Student: How does a small helical binder grip a surface where exposed nonpolar side chains lie between arginines and aspartates? The target is a bacterial protein of the nuclear transport factor 2 family.

Target sequence: MRVARLLALAALPFLVPRQAVSQSIEELAAQVRAEETAFASTMAERDLASFLSYVSDEAVFFTGRELRGVEAIERGWRAFFAGDDAPFSWEPTDVVVLDSGTLALSSGPVLDPDGNRMGTFNSVWRLEADGRWRVVFDRGCPPCDCPE

Starting binder: SKFARIFRRQLKLAEDEEDVDSLAELLAFWQRGVVKLQGSPKKEREVRELAEELGRVRERVEAAEAAQ

In silico complex, binder last:
Amino acid sequence: MRVARLLALAALPFLVPRQAVSQSIEELAAQVRAEETAFASTMAERDLASFLSYVSDEAVFFTGRELRGVEAIERGWRAFFAGDDAPFSWEPTDVVVLDSGTLALSSGPVLDPDGNRMGTFNSVWRLEADGRWRVVFDRGCPPCDCPE
Amino acid sequence: SKFARIFRRQLKLAEDEEDVDSLAELLAFWQRGVVKLQGSPKKEREVRELAEELGRVRERVEAAEAAQ
């Protein structure tokens, strides 16, 4: 009780980043899960500018061609944001944070607009100097086709 | 299907703008969707049509890259 309410008020101008003070690995994983969820919402909202705001300056996306940096990522991804309908959606099911607390892997299903699973996303998030989690690597892969 | 309709719309926008970077990413991403549908007999025609469209996109991307 005490910590959650104070954290909301501690968003005042001389803020201490919550995750820098006494964050557990579980609390950091919850932050990354929330950031991945918000990141996925930008696709549903058709908001490319907001999408790119979650992406690190040095990020590399490499499901297709290697897209290095925000400008290349914008050029490769802008067509996915065309029109009123999102071409896919995703949500995190697994989030793992390194013991250092500064790097995390997020993974989960990618769904097509009919609700069928079309793959798995994998993203690596870094806690950056300004206190924000940003995507530094992003790669998708097809569903596992292992029998059994 | 919504998958095919949205793909064709985004493909046309990228083609009309001669946006090779977007075409390359559309190719990579939608190939995953086509693979997913291949296991469904009811979707055989849709799978074949999408695979043909992906083949044309690939040729366009390769041609544009070769011209640079």
């Amino acid at each position: 009780m005490r910590v959650a309410r104070l954290l909301a008020l501690a968003a005042l101008p001389f803020l201490v980043p919550r995750q820098a003070v006494s964050q557990s690995i579980e609390e950091l994983a919850a932050q990354v899960r929330a950031e991945e969820t918000a990141f996925a919402s930008t696709m549903a909202e058709r908001d490319l500018a907001s999408f790119l705001s979650y992406v690190s300056d040095e990020a590399v996306f490499f499901t297709g061609r290697e897209l290095r940096g925000v400008e290349a990522i914008e050029r490769g991804w802008r067509a996915f944001f065309a029109g009123d309908d999102a071409p896919f959606s995703w949500e995190p099911t697994d989030v793992v944070v390194l013991d250092s607390g500064t790097l995390a892997l997020s993974s989960g299903p990618v769904l097509d607009p009919d609700g069928n699973r079309m793959g798995t996303f994998n993203s690596v998030w870094r806690l950056e100097a300004d206190g924000r989690w940003r995507v530094v690597f992003d790669r998708g892969c097809p569903p596992c086709d292992c029998p059994e | 299907s919504k998958f095919a309709r949205i793909f064709r719309r985004q493909l046309k926008l990228a083609e009309d703008e001669e946006d090779v970077d977007s075409l390359a990413e559309l190719l990579a991403f939608w190939q995953r969707g086509v693979v997913k549908l291949q296991g469904s007999p009811k979707k055989e025609r849709e799978v074949r049509e999408l695979a043909e469209e992906l083949g044309r996109v690939r040729e366009r991307v390769e041609a544009a890259e070769a011209a640079q």

Tutor: It has to cover the nonpolar patch while accommodating the charges around it. Initially, binder helix 1 lies along the target loops bearing Pro87 and Pro113, while helix 2 crosses target Phe80 and Met118 and reaches Arg65 and Arg75. Every structure and outcome here is computed, with no measured affinity behind it.

Student: The first trial is Asp21Glu. Binder Asp21 forms salt bridges with target Arg65 and Arg75. Which way would binding move?

Tutor: Probably nowhere; the prediction stays flat. Glutamate keeps the Arg75 bridge but loses Arg65, so extra reach seems to offer nothing. The starting binder remains the parent sequence, the best so far, on which each trial builds.

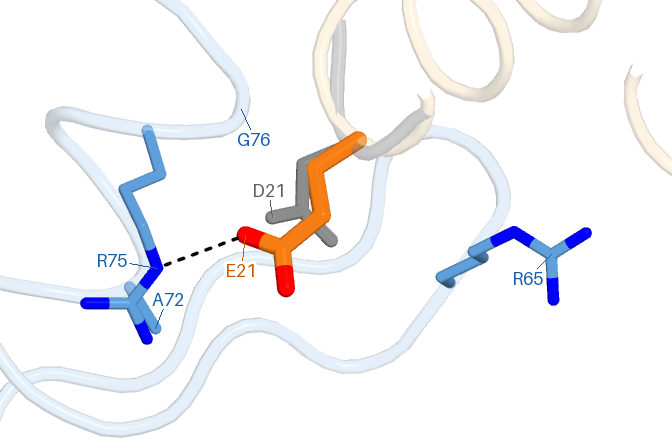
Asp21Glu near target Arg65 and Arg75, with the old side chain gray, the new one orange and target residues blue. Only one of the repeated predictions is pictured each time, with dashes for its possible hydrogen bonds; the text goes by what most predictions agree on, which may be fewer bonds.

Student: Binder Asp19 pairs with target Arg78. How does Asp19Tyr rate for affinity?

Tutor: Positive, in the prediction, and it enters the parent sequence. Tyrosine lies against target Arg78, Ala79 and Ala82. Covering those small nonpolar side chains probably repays the loss of an exposed salt bridge.

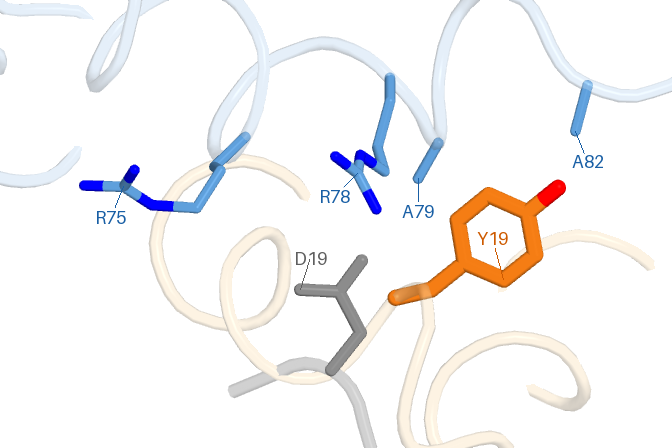
Asp19Tyr beside target Arg78, Ala79 and Ala82.

Student: Is Ile6Ala/Arg32Glu favourable? Binder Ile6 rests on target Asp85, Pro87 and Pro113, and binder Arg32 hydrogen-bonds to the target's Gly140 backbone.

Tutor: No, it is predicted to be unfavourable. Alanine only grazes Pro113, and glutamate meets target Pro142 but cannot donate that hydrogen bond. Either loss could be responsible.

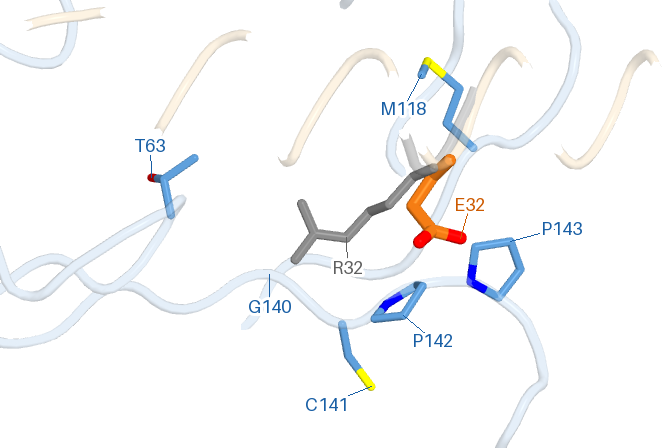
Arg32Glu near target Gly140 and Pro142.

Student: Binder Ser22 hydrogen-bonds to the target backbone at Arg75, Gly76 and Ala79. Binder Lys36 pairs with target Asp112 and touches Arg117 and Met118. Where would Ser22Pro/Lys36Met take binding?

Tutor: Sharply downward, the prediction suggests, with no reliable placement of the binder. Proline removes a hydroxyl and may distort helix 2, while methionine removes a charge. Their effects cannot be separated here.

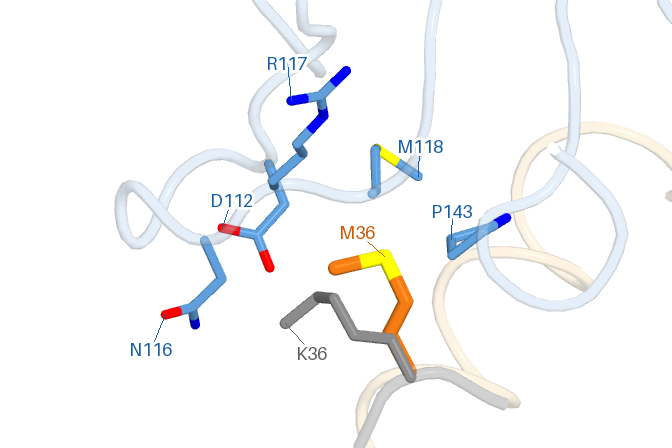
Lys36Met near target Asp112, Arg117 and Met118.

Student: How would you rate Leu13Lys? Binder Leu13 touches target Ala82.

Tutor: Negative for predicted affinity. Lysine still reaches Ala82, but binder Tyr19 loses target Ala79. A charged group probably suits this nonpolar corner less well than leucine.

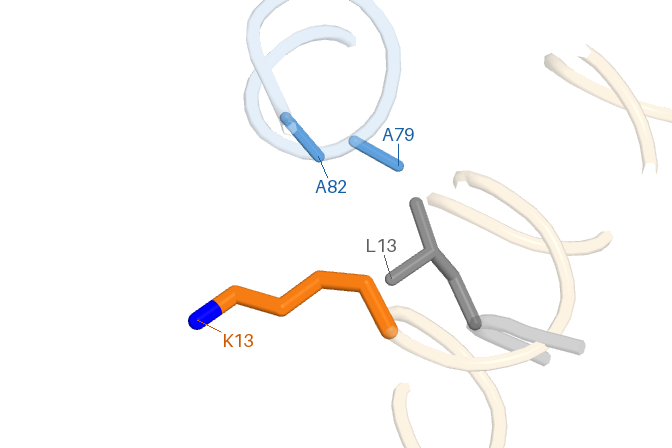
Leu13Lys beside target Ala79 and Ala82.

Student: Does Lys2Gln/Tyr19Arg help? Binder Lys2 contacts target Pro113 and Asp114, the latter through a backbone hydrogen bond, and Tyr19 covers target Arg78, Ala79 and Ala82.

Tutor: No, the prediction is strongly unfavourable. Glutamine stays against its loop without the hydrogen bond. Arginine abandons both alanines and brings positive charge close to Arg78. Repulsion is plausible, though neither replacement is isolated.

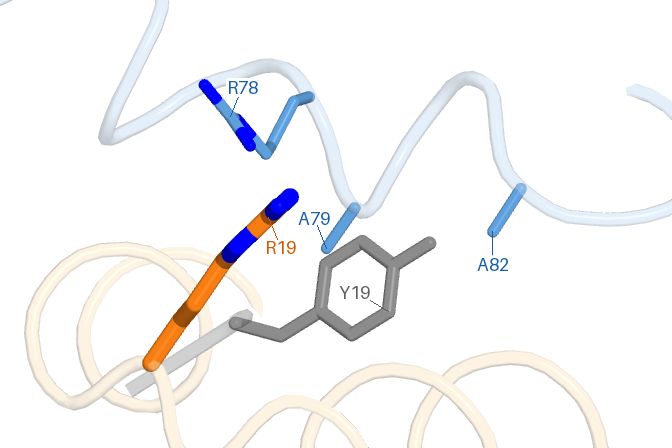
Tyr19Arg beside target Arg78, Ala79 and Ala82.

Student: Binder Ile6 lies on target Asp85, Pro87 and Pro113. Binder Gln10 touches target Phe80 and Pro87 and bonds to the Ala79 backbone, while binder Glu18 makes a backbone hydrogen bond with target Arg78. Which direction for Ile6Thr/Gln10Leu/Glu18Phe?

Tutor: Upward, as modelled, and all three join the parent sequence. The binder shifts: Thr6 keeps target Asp85 and Pro87, Leu10 sits on Ala82 and Pro87, and Phe18 meets Arg65, Leu67 and Arg75. Added nonpolar contact may help, but the credit belongs to the set.

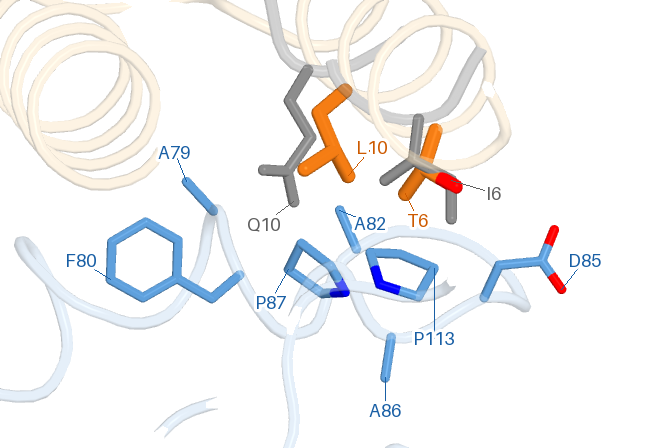
Gln10Leu and Ile6Thr near target Ala82, Asp85 and Pro87.

Student: Rate Leu26Val. Binder Leu26 nestles among target Phe80, Pro87 and Phe88.

Tutor: Null, by prediction, so leucine stays. Valine loses Pro87 but holds both phenylalanines, which is apparently enough.

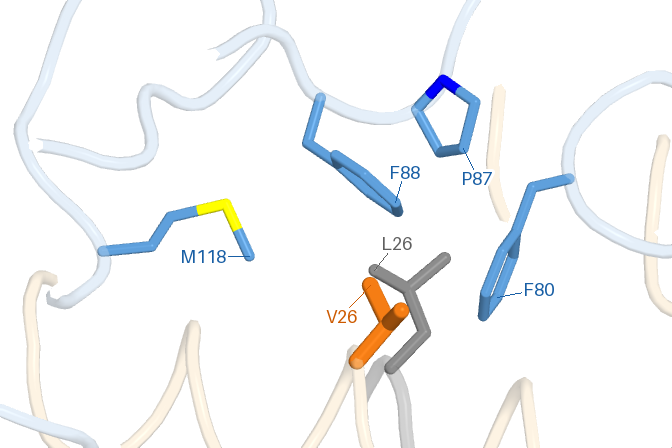
Leu26Val among target Phe80, Pro87 and Phe88.

Student: Is Phe18Glu/Asp21Ile favourable? Binder Phe18 lies against target Arg65, Leu67 and Arg75, and binder Asp21 pairs with Arg65.

Tutor: Yes, it is predicted to be favourable, and the parent sequence takes both. The restored Glu18 bridges both arginines, Ile21 leans on Arg65, and binder Ser22 gains a hydrogen bond to it. Arginine offers a charged tip and a hydrocarbon stem, and this pair may serve both.

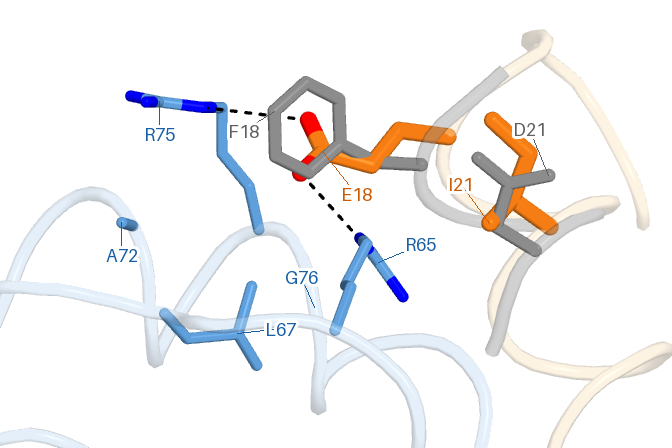
Phe18Glu and Asp21Ile near target Arg65, Leu67 and Arg75.

Student: Binder Thr6 touches target Asp85 and Pro87, binder Arg9 pairs with Asp85, and binder Leu10 covers target Ala82 and Pro87. How would binding move with Thr6Ala/Arg9Gln/Leu10Met?

Tutor: Hardly at all in the prediction, so the parent sequence stands. Alanine retains threonine's partners, glutamine hydrogen-bonds to target Asp85 and the nearby backbone, and methionine extends to target Ala79 and Phe80. These may offset the lost salt bridge.

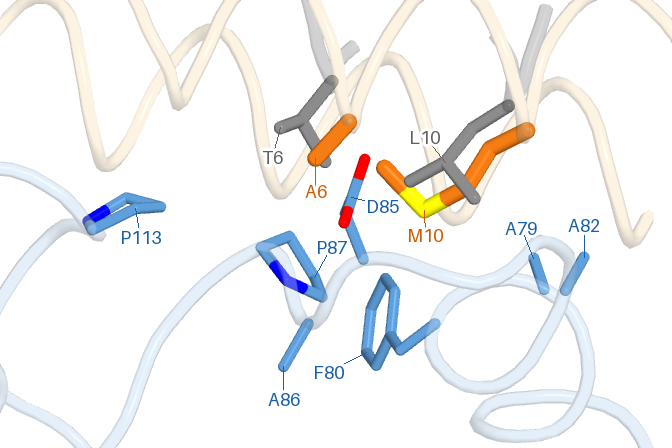
Leu10Met and Thr6Ala near target Phe80, Asp85 and Pro87.

Student: How does Leu10Met/Leu13Lys/Tyr19Asp rate? All three original residues touch target Ala82, with Leu10 also on Pro87 and Tyr19 on Ala79.

Tutor: Strongly negative, as computed, and the binder finds no dependable position. Putting two charges into the nonpolar cluster around Ala82 could explain it, but methionine may contribute too.

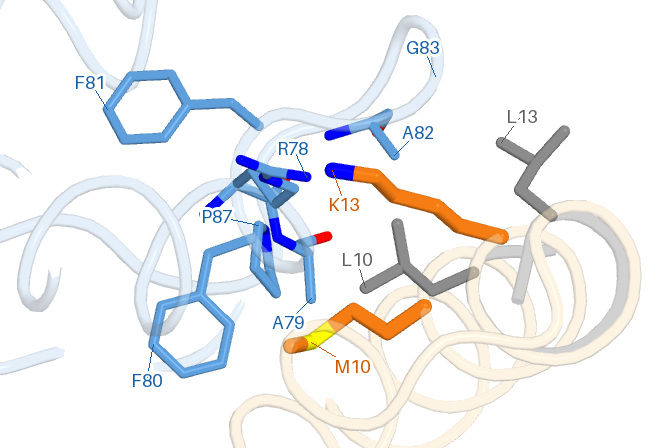
Leu10Met and Leu13Lys near target Ala82 and Pro87, with the variant overlaid on the parent sequence's pose.

Student: Is Arg9Gln/Leu10Met favourable? It replaces the binder residues that pair with target Asp85 and cover Ala82 and Pro87.

Tutor: No, it is predicted to be very unfavourable, with no trustworthy pose. The same pair is tolerated alongside Thr6Ala, so these neighbours seem to depend on one another.

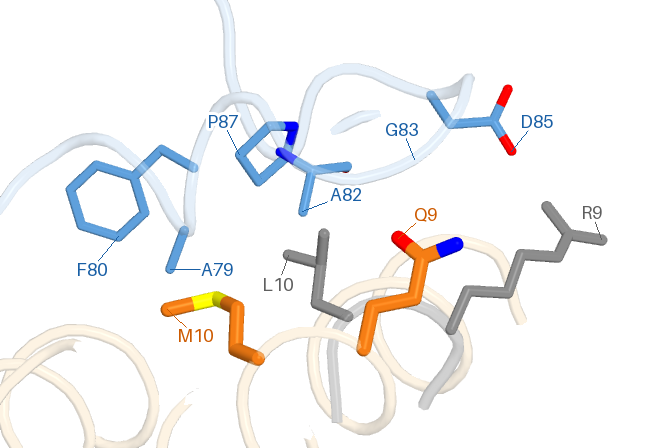
Leu10Met and Arg9Gln near target Ala82, Asp85 and Pro87.

Student: Binder Ile21 rests on target Arg65, and binder Phe29 on target Val110, Met118 and Cys141. Where does Ile21Met/Phe29Asn send binding?

Tutor: The prediction stays level, and neither is kept. Methionine holds Arg65, while asparagine merely brushes target Thr63 and Met118. The contacts do not explain why losing the ring costs so little.

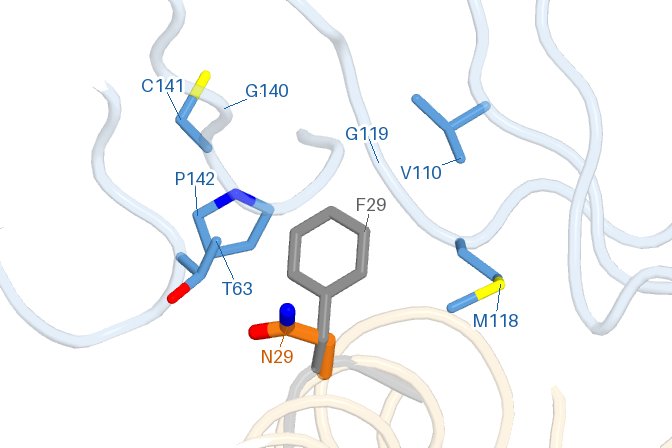
Phe29Asn near target Thr63, Val110, Met118 and Cys141.

Student: Rate Arg9Gln alone, at the binder's salt bridge with target Asp85.

Tutor: Strongly negative for predicted affinity, and the placement becomes uncertain. The charge pair probably steadies helix 1 in this parent sequence, although the tolerated triple replacement does without it.

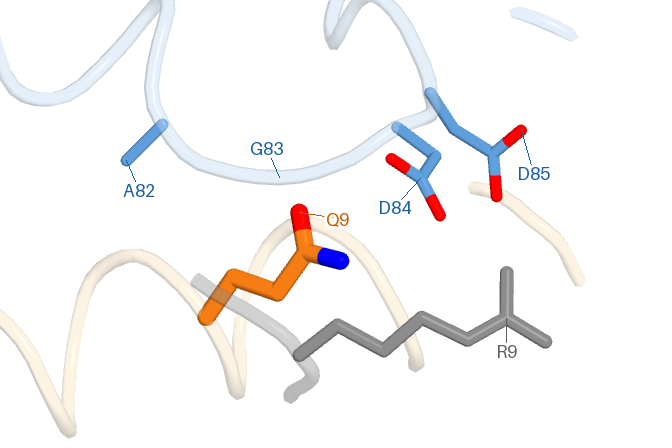
Arg9Gln beside target Asp85.

Student: Is Thr6Ala alone favourable? Threonine sits on target Asp85 and Pro87.

Tutor: No, the computed loss is large. Alanine makes only glancing contact with target Ala86, Pro87 and Pro113. It may be too small to hold this loop unless binder positions 9 and 10 change with it.

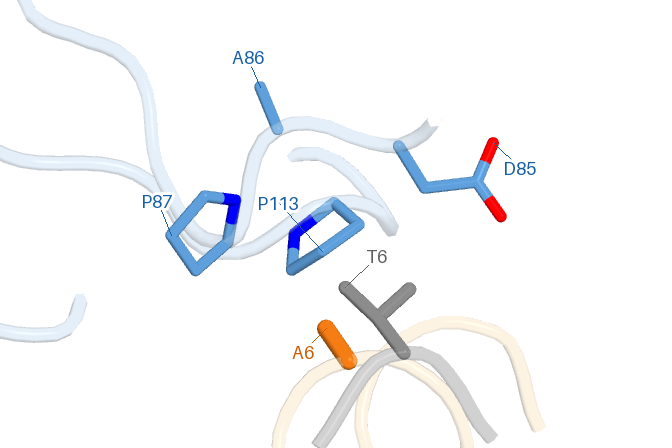
Thr6Ala near target Asp85, Ala86, Pro87 and Pro113.

Student: And which direction for Leu10Met alone, where leucine covers target Ala82 and Pro87?

Tutor: Steeply downward in the prediction, without a convincing pose. Branched leucine may fit these surroundings better than flexible methionine. Each of the three replacements is damaging alone, yet together they are neutral, which the contacts do not fully explain.

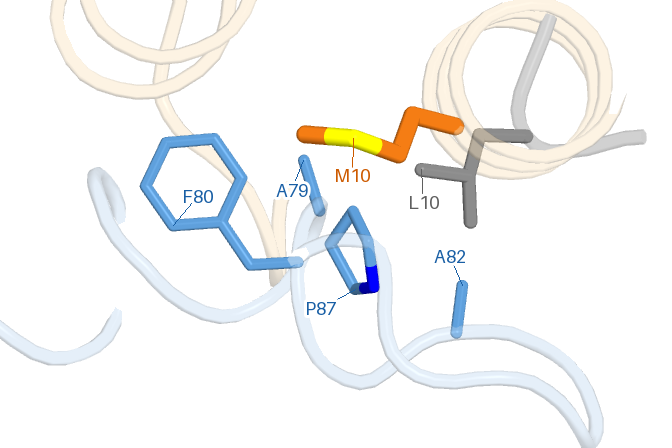
Leu10Met near target Ala82 and Pro87, with the variant overlaid on the parent sequence's pose.

Student: Binder Arg60, in helix 3, has no consistent contact with the target. How does Arg60Ala rate?

Tutor: Strongly negative, as predicted, with no settled binding position. No lost interface contact accounts for it. Arginine might support the binder's fold, or the prediction may simply be fragile.

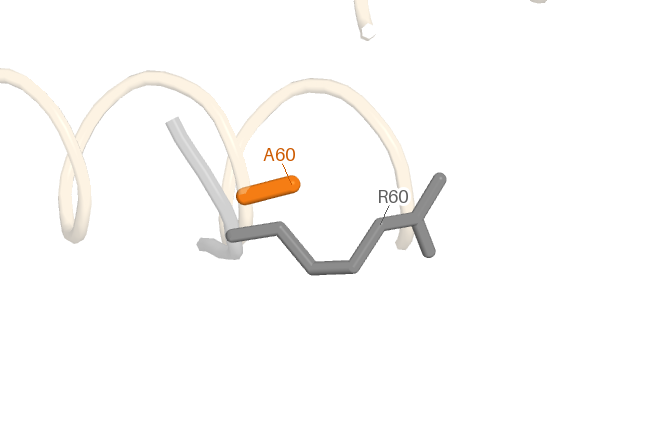
Arg60Ala overlaid on the parent sequence's pose, with no target residue close enough to draw.

Student: Is Ala28Gly/Glu62Leu favourable? Neither binder residue touches the target persistently.

Tutor: No, the modelled effect is strongly unfavourable. The new residues make no lasting contact either, but binder Glu18 loses its bridge to target Arg75, and Ser22 its bond to Arg65. Glycine may loosen helix 2, though leucine's share is unknown.

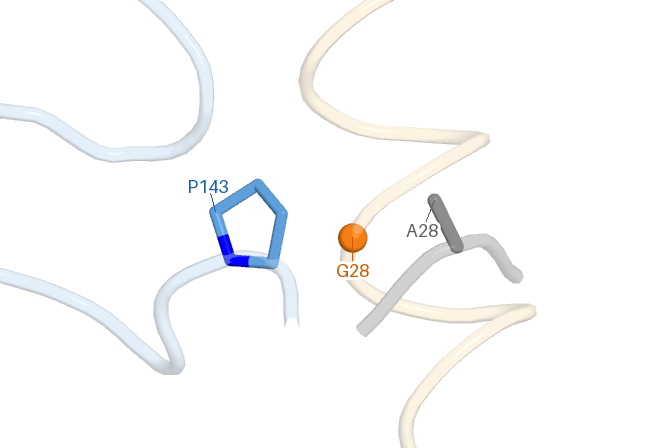
Ala28Gly near target Pro143.

Student: Which design is best overall?

Tutor: The parent sequence carrying Ile6Thr/Gln10Leu/Asp19Tyr/Asp21Ile, with position 18 back at glutamate. It is predicted to bind far better than the start, through a confidently modelled interface.

Final binder: SKFARTFRRLLKLAEDEEYVISLAELLAFWQRGVVKLQGSPKKEREVRELAEELGRVRERVEAAEAAQ

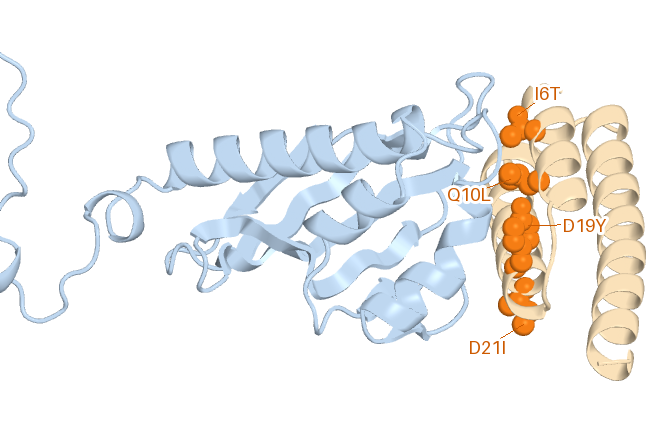
The whole final complex, with the target pale blue, the binder pale orange and side chains that differ from the start as orange spheres.

Student: What does this target want from a binder?

Tutor: The predictions favor nonpolar cover around target Ala79, Ala82 and Pro87, supplied by binder Leu10, Leu13 and Tyr19, with Thr6 and Arg9 holding the Asp85 loop. At target Arg65 and Arg75, they favor an acid at binder position 18, a nonpolar side chain at 21 and a hydrogen-bonding Ser22. Binder position 26 covers target Phe80 and Phe88 with either leucine or valine, while the ring at 29 appears less essential.

They disfavor charge at binder positions 13 and 19, and the tested replacements at 6, 9 and 10 taken singly. Proline or glycine in helix 2 is suspect, though each appears only with another replacement, and even a residue away from the interface, such as binder Arg60, cannot be assumed free to change.